The binder covered a surface of a GGDEF domain-containing protein from Sulfolobaceae where strands and loops lay beside a helix bearing both charged and hydrophobic side chains. The binder was an antibody Fv, numbered here sequentially along each chain. Every structure and binding effect described was predicted by computation, not measured.

Target sequence: MDGIKAGLLKLKEITQDVKVFRFEDQYTLVGIAKVGCRDKSKIVDAVLDEVYKHGDEFNLTILLLTRDSFEKIKDSLGEDITERVLAGSEEVL

Starting design: VH: QVQLKQSGPGLVQPGGSLSITCTVSGFSLTSRNVHWVRQSPGKGLEWLGVIYHGGGTYYNTPFTSRLSINKDNSKSQVFFKMNSLQSNDTAIYYCARTFNIFSFIFDYWGQGTLVTVSA VL: DIQMTQSPVILSVSPGERVSFSCRASQSVDYQLHWYQQRTNGSPRLLIKYIKYLQSGIPSRFSGSGSGTDFTLSINSVESEDIADYYCQQDDLFSATFGAGTKLELK

Backbone model:
């Protein structure tokens, strides 16, 4: 299943740094950049459009954070699976 | 399959306390957060607070002094307690879960518990 | 605190008509805007998340749109089972605020 990977790649086109975290069957897609409210809505819309091309049943949350905010919460997001998703080795996707 | 089932209706005198048990099935309380929302004619749907999958809690500011949420993961039960009820606390109280630990999107709700505070 | 205003209070329609529900925020809302349906004697039911993305199992006649402070839920051809109250809800990942709702009823 390429839905989470498609979202991650789309977000990577738009933000400077991206991560995806997994907690059980739940995924959190993180974009790290400075964004305004209007830019946040546009970015999330572009990402979700890509994800939903691959199905409609995703336990996915999208976070758009500054570097400082990300560093404060990253240990609570679950397992960083970014490299496994990019490589295509994440078995639940 | 996912279900949240609440204890039955209550009648509370002014100044009294409210306790509601929300029993969940189809998911683990260590995997999802459970929130409490009430619905009243005066204020509509009003978010009250959350107990996180890890056991921490966070309460909406007006309720911090009188609201307590606890859980027993092994029994799949969440316990809602509110003190010092007044007539404007008459409402239907819901437990609800979110579909992700970092979302406030309530994908499953309990059936609601009608609580009446006698005027 | 953010306030969510829904209008109108009541929509009266015939089956097959297109309807739209308005939700306005007192300040700009990002992508964290969601819609719920509540039938008489029922609990709220999630319809739409993130402004426009349907929850699994929700009929495609429902759609959502909007940005900034103005958001819309639409039903392109109302069915009798759609008679309910409809609520918008925003969140900031730490708290949630609901609108007062719009009642959909039959003429």

The heavy chain lay over the target's Phe23 to Tyr27 and Asn59 to Thr61, while the light chain followed the helix from Cys37 to Tyr52. Each mutant was built on and compared with the reference, the best design so far, which was initially the starting design.

Relative to the reference, heavy-chain Ile101Phe with light-chain Tyr31Ser made a far poorer predicted binder. In CDR-H3, Ile101 had rested against target Phe23 and hydrogen-bonded through its backbone to Gln26. In CDR-L1, Tyr31 had touched target Val44 and bonded to the Ile62 backbone. The mutant could not be placed reliably, so crowding by phenylalanine and loss of the tyrosine's reach both remained possible causes.

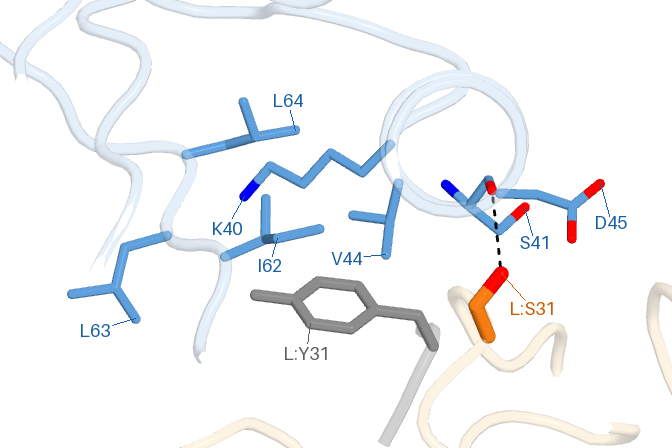
Light-chain Tyr31Ser near target Val44 and Ile62, with the old side chain gray, the new one orange and target residues blue. Here and below, any dashes link polar atoms that lie close in one sampled model; the text counts only contacts that most of the models share.

Introducing heavy-chain His53Trp and Asn100Thr left the predicted affinity about the same, and neither was kept. In CDR-H2, tryptophan met target Phe23 as histidine had. In CDR-H3, threonine retained the hydrogen bond to target Thr61 but exchanged bonds to the Tyr27 and Asn59 backbones for contact with Gln26 and Asn59. Another small polar residue apparently fitted here.

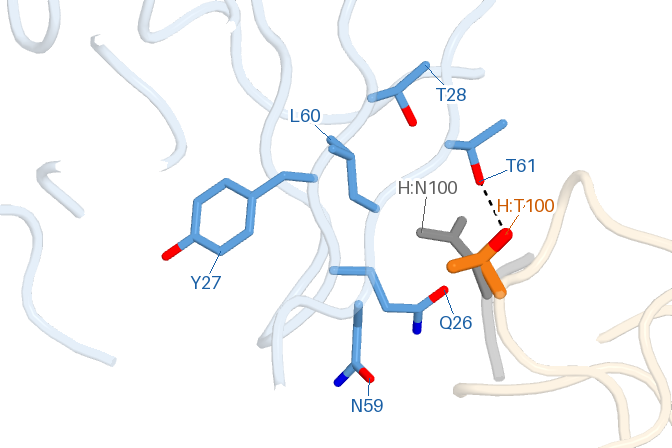
Heavy-chain Asn100Thr among target Gln26, Tyr27, Asn59 and Thr61.

With light-chain Lys49Leu, the computed affinity stayed roughly where it was, and the reference stood. This framework lysine had only grazed target Tyr52, and leucine made no lasting contact, so there was probably little to lose.

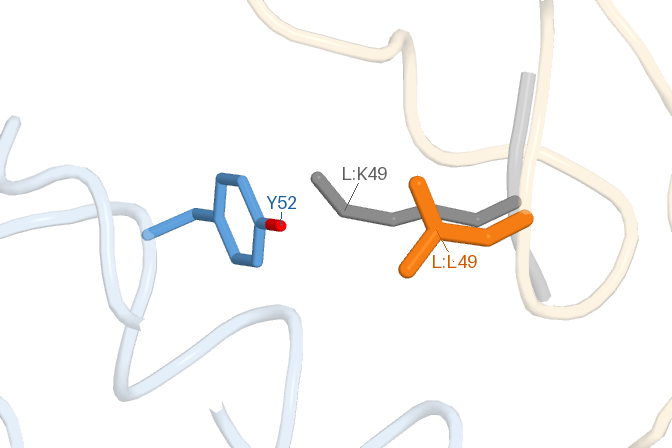
Light-chain Lys49Leu beside target Tyr52.

Light-chain Ser56His made a better predicted binder and was carried forward. In CDR-L2, serine had touched and hydrogen-bonded to target Glu57. Histidine still lay against Glu57 but bonded to Asp56, suggesting that a longer hydrogen-bond donor suited this acidic loop. The improvement came despite light-chain Leu93 losing contact with target Leu63.

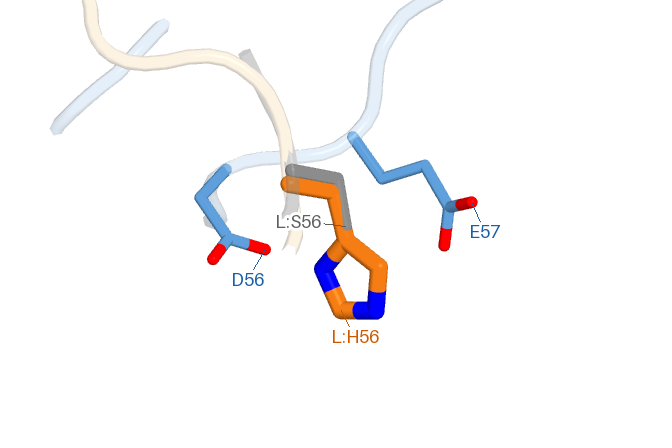
Light-chain Ser56His beside target Asp56 and Glu57.

Introducing light-chain Tyr31Leu greatly decreased the predicted affinity, and it was discarded. Tyrosine had lain against target Ser41 and Val44 while bonding to the Ile62 backbone, whereas the mutant had no dependable placement. Neither leucine nor the earlier serine offered a hydroxyl at the end of a ring, a likely requirement for spanning helix and strand.

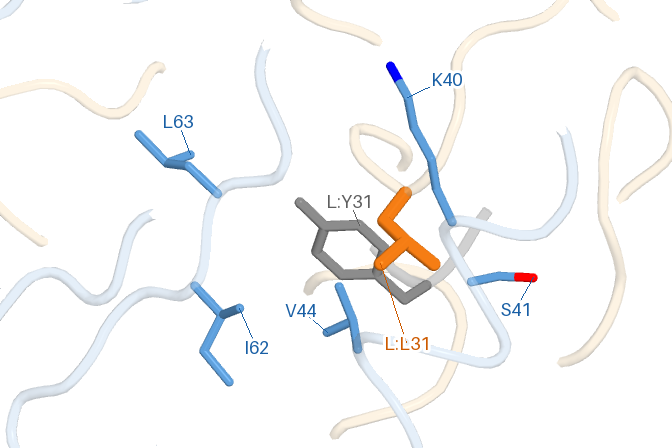
Light-chain Tyr31Leu near target Ser41, Val44 and Ile62.

With light-chain Tyr53Ile, the modelled affinity fell, so tyrosine stayed. This CDR-L2 residue had hydrogen-bonded to target Asp45 and Asp49 and leaned on Leu48 and Tyr52. Isoleucine, shorter and without a side-chain donor, kept none of these contacts. Others shifted too, and heavy-chain Arg32 lost its salt bridge to target Asp25.

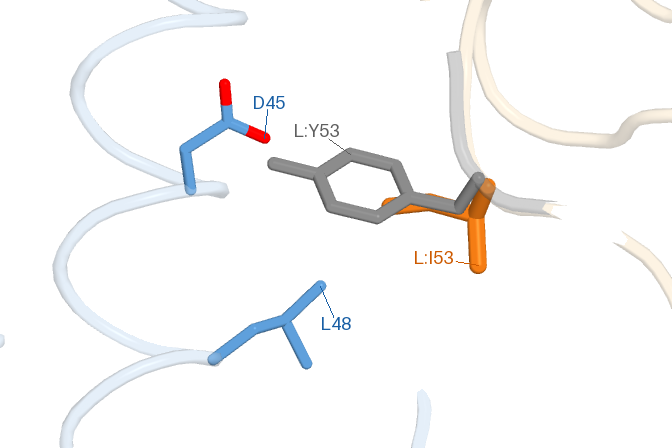
Light-chain Tyr53Ile near target Asp45 and Leu48, with the old binder superimposed on the new pose.

Heavy-chain Asn100Phe with Ile101Tyr made a far poorer predicted binder, and both were dropped. Asn100 had bonded to target Thr61 and the Tyr27 backbone, and Ile101 had engaged Phe23 and Gln26. No trustworthy complex emerged. Adjacent rings may have overfilled the site, and phenylalanine could not reproduce asparagine's side-chain hydrogen bonds.

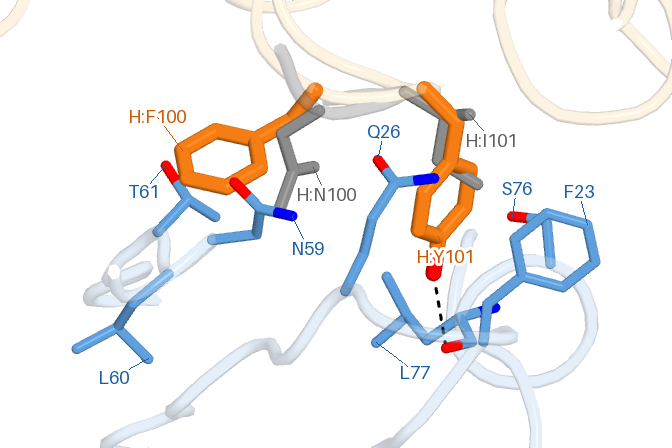
Heavy-chain Asn100Phe and Ile101Tyr near target Phe23, Gln26, Asn59 and Thr61.

Introducing light-chain Tyr53Arg left the predicted affinity essentially unchanged, and the reference was retained. Arginine gave up target Tyr52 but kept the Leu48 contact and the bond to the Asp45 backbone, and formed salt bridges with Asp45 and Asp49. Neighboring light-chain Lys52 lost its own bridge to Asp49. Set beside isoleucine, this suggested that reach and hydrogen-bond donation mattered more than aromaticity.

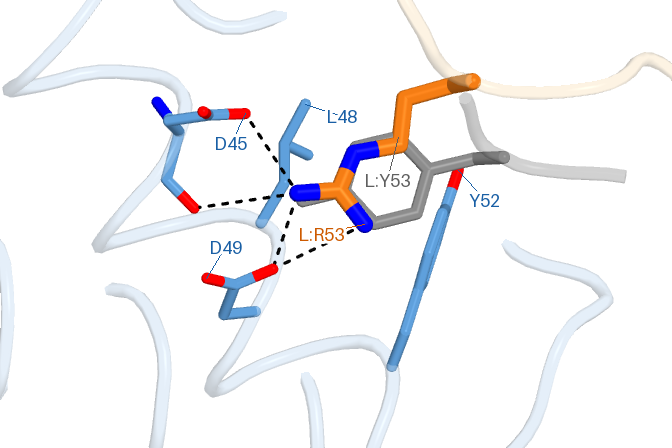
Light-chain Tyr53Arg among target Asp45, Leu48, Asp49 and Tyr52.

With heavy-chain Phe99Leu and Asn100Phe, the computed affinity fell, and the pair was set aside. In CDR-H3, Phe99 had touched target Asn59, while Asn100 had bonded to Tyr27 and Thr61. The mutant's position on the target was uncertain. Phe100 had now appeared in two such mutants, making it the likelier cause, although it was never tested alone.

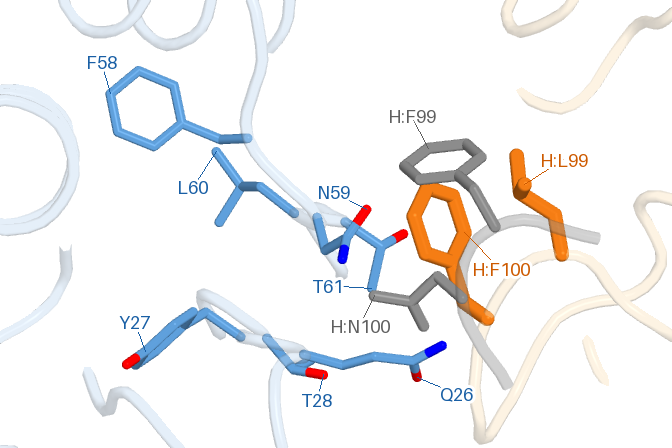
Heavy-chain Phe99Leu and Asn100Phe near target Tyr27, Asn59 and Thr61.

Heavy-chain Phe102Asn with light-chain Asp30Glu made a far better predicted binder, which became the reference. In CDR-H3, phenylalanine had rested on target Thr61 and Leu77. Asparagine still touched Leu77 but also hydrogen-bonded to its backbone and to Thr28, plausibly satisfying polar groups that a hydrocarbon ring could not. In CDR-L1, glutamate formed a salt bridge with target Lys40, which aspartate had merely touched in the preceding reference. Some polar contacts were lost elsewhere, and neither substitution could be credited alone.

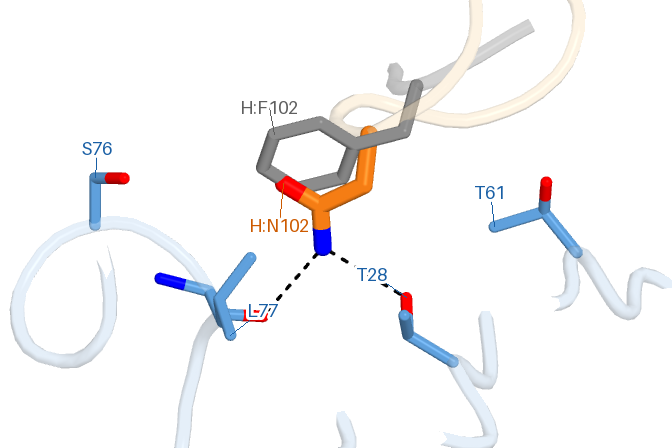
Heavy-chain Phe102Asn among target Thr28, Thr61 and Leu77.

Introducing heavy-chain His53Tyr left the modelled affinity about the same, and it was not adopted. Tyrosine lay against target Phe23, as histidine and tryptophan had, so this contact seemed to accept several kinds of ring.

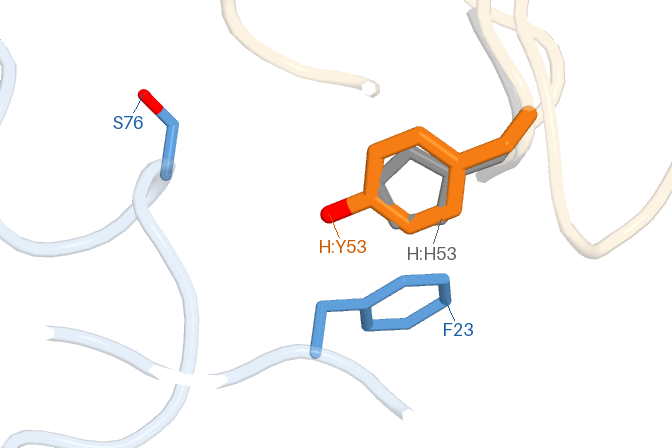
Heavy-chain His53Tyr near target Phe23 and Ser76.

With heavy-chain Arg32Tyr and light-chain Glu30Asp, the predicted affinity stayed near that of the reference, which was kept. In CDR-H1, tyrosine took over arginine's contact with target Gln26, while aspartate preserved the salt bridge to Lys40. Either acid apparently served, hinting that Asn102 had contributed more to the earlier gain, though the accompanying substitution left this uncertain.

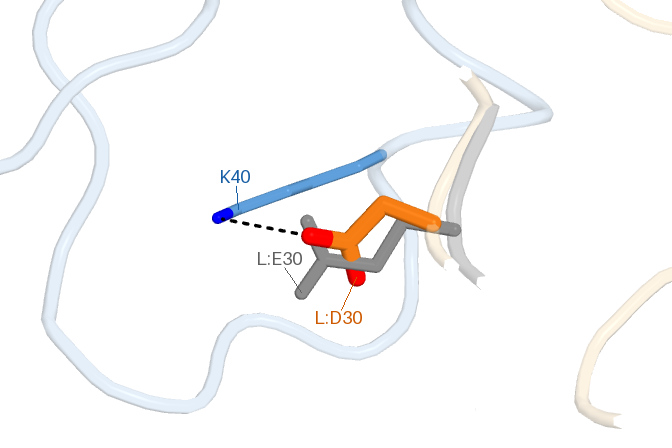
Light-chain Glu30Asp beside target Lys40.

Heavy-chain His53Tyr with Phe99Leu made a better predicted binder, and both were carried forward. Tyr53 maintained the contact with target Phe23. Leu99 still touched target Asn59 but lacked phenylalanine's Leu60 contact and backbone bond to Asn59. Meanwhile, heavy-chain Ser103 reached target Thr61, and heavy-chain Arg32 regained its bridge to Asp25. Since His53Tyr alone had been neutral, the gain probably involved Leu99, alone or in combination. Its own contacts did not explain the result, but a smaller side chain may have let the loop settle.

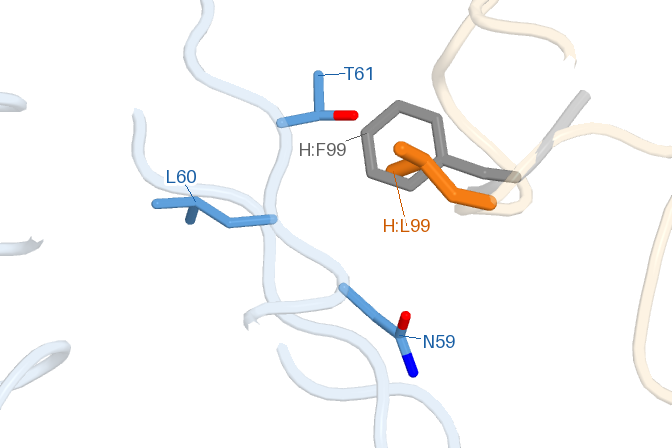
Heavy-chain Phe99Leu near target Asn59, Leu60 and Thr61.

Introducing heavy-chain Ser31Val and light-chain Lys52Tyr greatly decreased the predicted affinity, and neither was retained. In CDR-H1, valine kept the backbone bond to target Gln26 and touched Phe23 and Glu24, but lost serine's hydrogen bond to Glu24. In CDR-L2, tyrosine still touched target Asp45 but lost lysine's salt bridge to Asp49. Each substitution deprived a carboxylate of a partner, so either could have been responsible.

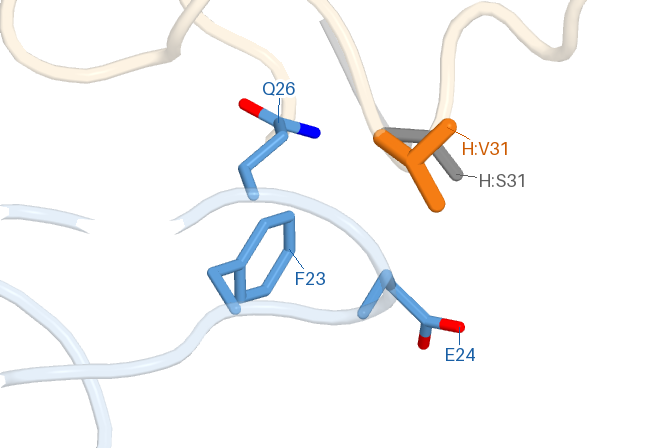
Heavy-chain Ser31Val near target Phe23, Glu24 and Gln26.

With light-chain Glu30Tyr and Tyr50Phe, the computed affinity fell, and the reference stood. Tyr30 touched target Lys40 and made a backbone hydrogen bond with Ser41, but could not form a salt bridge. In CDR-L2, Tyr50 had touched target Leu48 and Ile62 and bonded to the Ile62 backbone. Phenylalanine met Leu48 and Thr61 without that bond. The missing charge, the missing hydroxyl or both may have mattered.

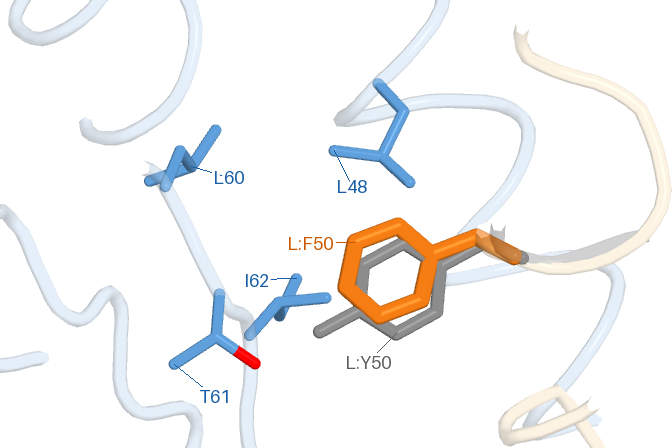
Light-chain Tyr50Phe near target Leu48, Thr61 and Ile62.

Light-chain Tyr50Leu made a far poorer predicted binder and was discarded. Leucine retained target Leu48 but lost Ile62 altogether. Light-chain Lys49 and His56 also lost hydrogen bonds to target Tyr52 and Asp56, respectively. The larger decline than in the phenylalanine mutant suggested that the ring itself helped seat the light chain.

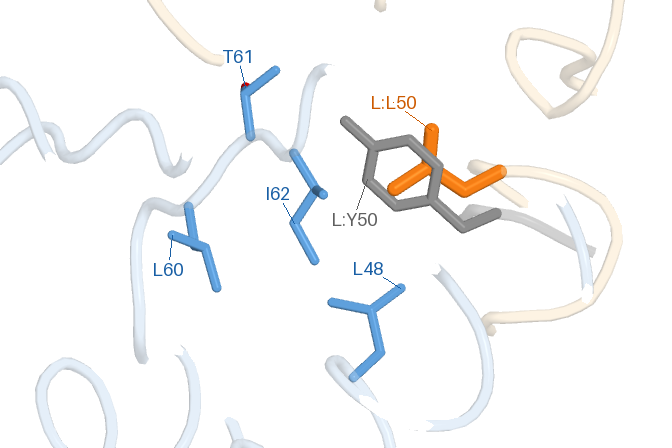
Light-chain Tyr50Leu near target Leu48, Thr61 and Ile62.

The best design therefore carried heavy-chain His53Tyr, Phe99Leu and Phe102Asn with light-chain Asp30Glu and Ser56His. It was predicted to bind far better than the starting design, and its interface was modelled with confidence.

Final design: VH: QVQLKQSGPGLVQPGGSLSITCTVSGFSLTSRNVHWVRQSPGKGLEWLGVIYYGGGTYYNTPFTSRLSINKDNSKSQVFFKMNSLQSNDTAIYYCARTLNINSFIFDYWGQGTLVTVSA VL: DIQMTQSPVILSVSPGERVSFSCRASQSVEYQLHWYQQRTNGSPRLLIKYIKYLQHGIPSRFSGSGSGTDFTLSINSVESEDIADYYCQQDDLFSATFGAGTKLELK

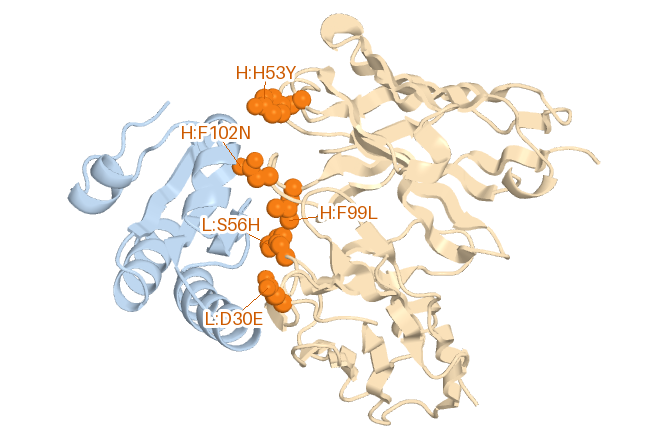
The final complex, with the target pale blue, the binder pale orange and side chains differing from the start shown as orange spheres.

On the light chain, the predictions favored tyrosines at 31 and 50, joining the target's helix at Val44 and Leu48 to the strand backbone around Ile62. They favored a long donor, tyrosine or arginine, at 53 for target Asp45 and Asp49, and histidine at 56 for the acidic loop. Paired substitutions gave more tentative support to an acid at 30 facing target Lys40 and to lysine at 52.

On the heavy chain, also largely from paired substitutions, they favored modest side chains in CDR-H3: leucine at 99, asparagine or threonine at 100, isoleucine at 101, and asparagine at 102 for target Thr28 and Leu77. Serine at 31 supplied a partner for target Glu24, and several rings served at 53 against Phe23. The predictions disfavored bulky aromatics at heavy-chain 100 and 101, aliphatic replacements for light-chain Tyr31, Tyr50 and Tyr53, and combinations that left the target's charged groups without partners.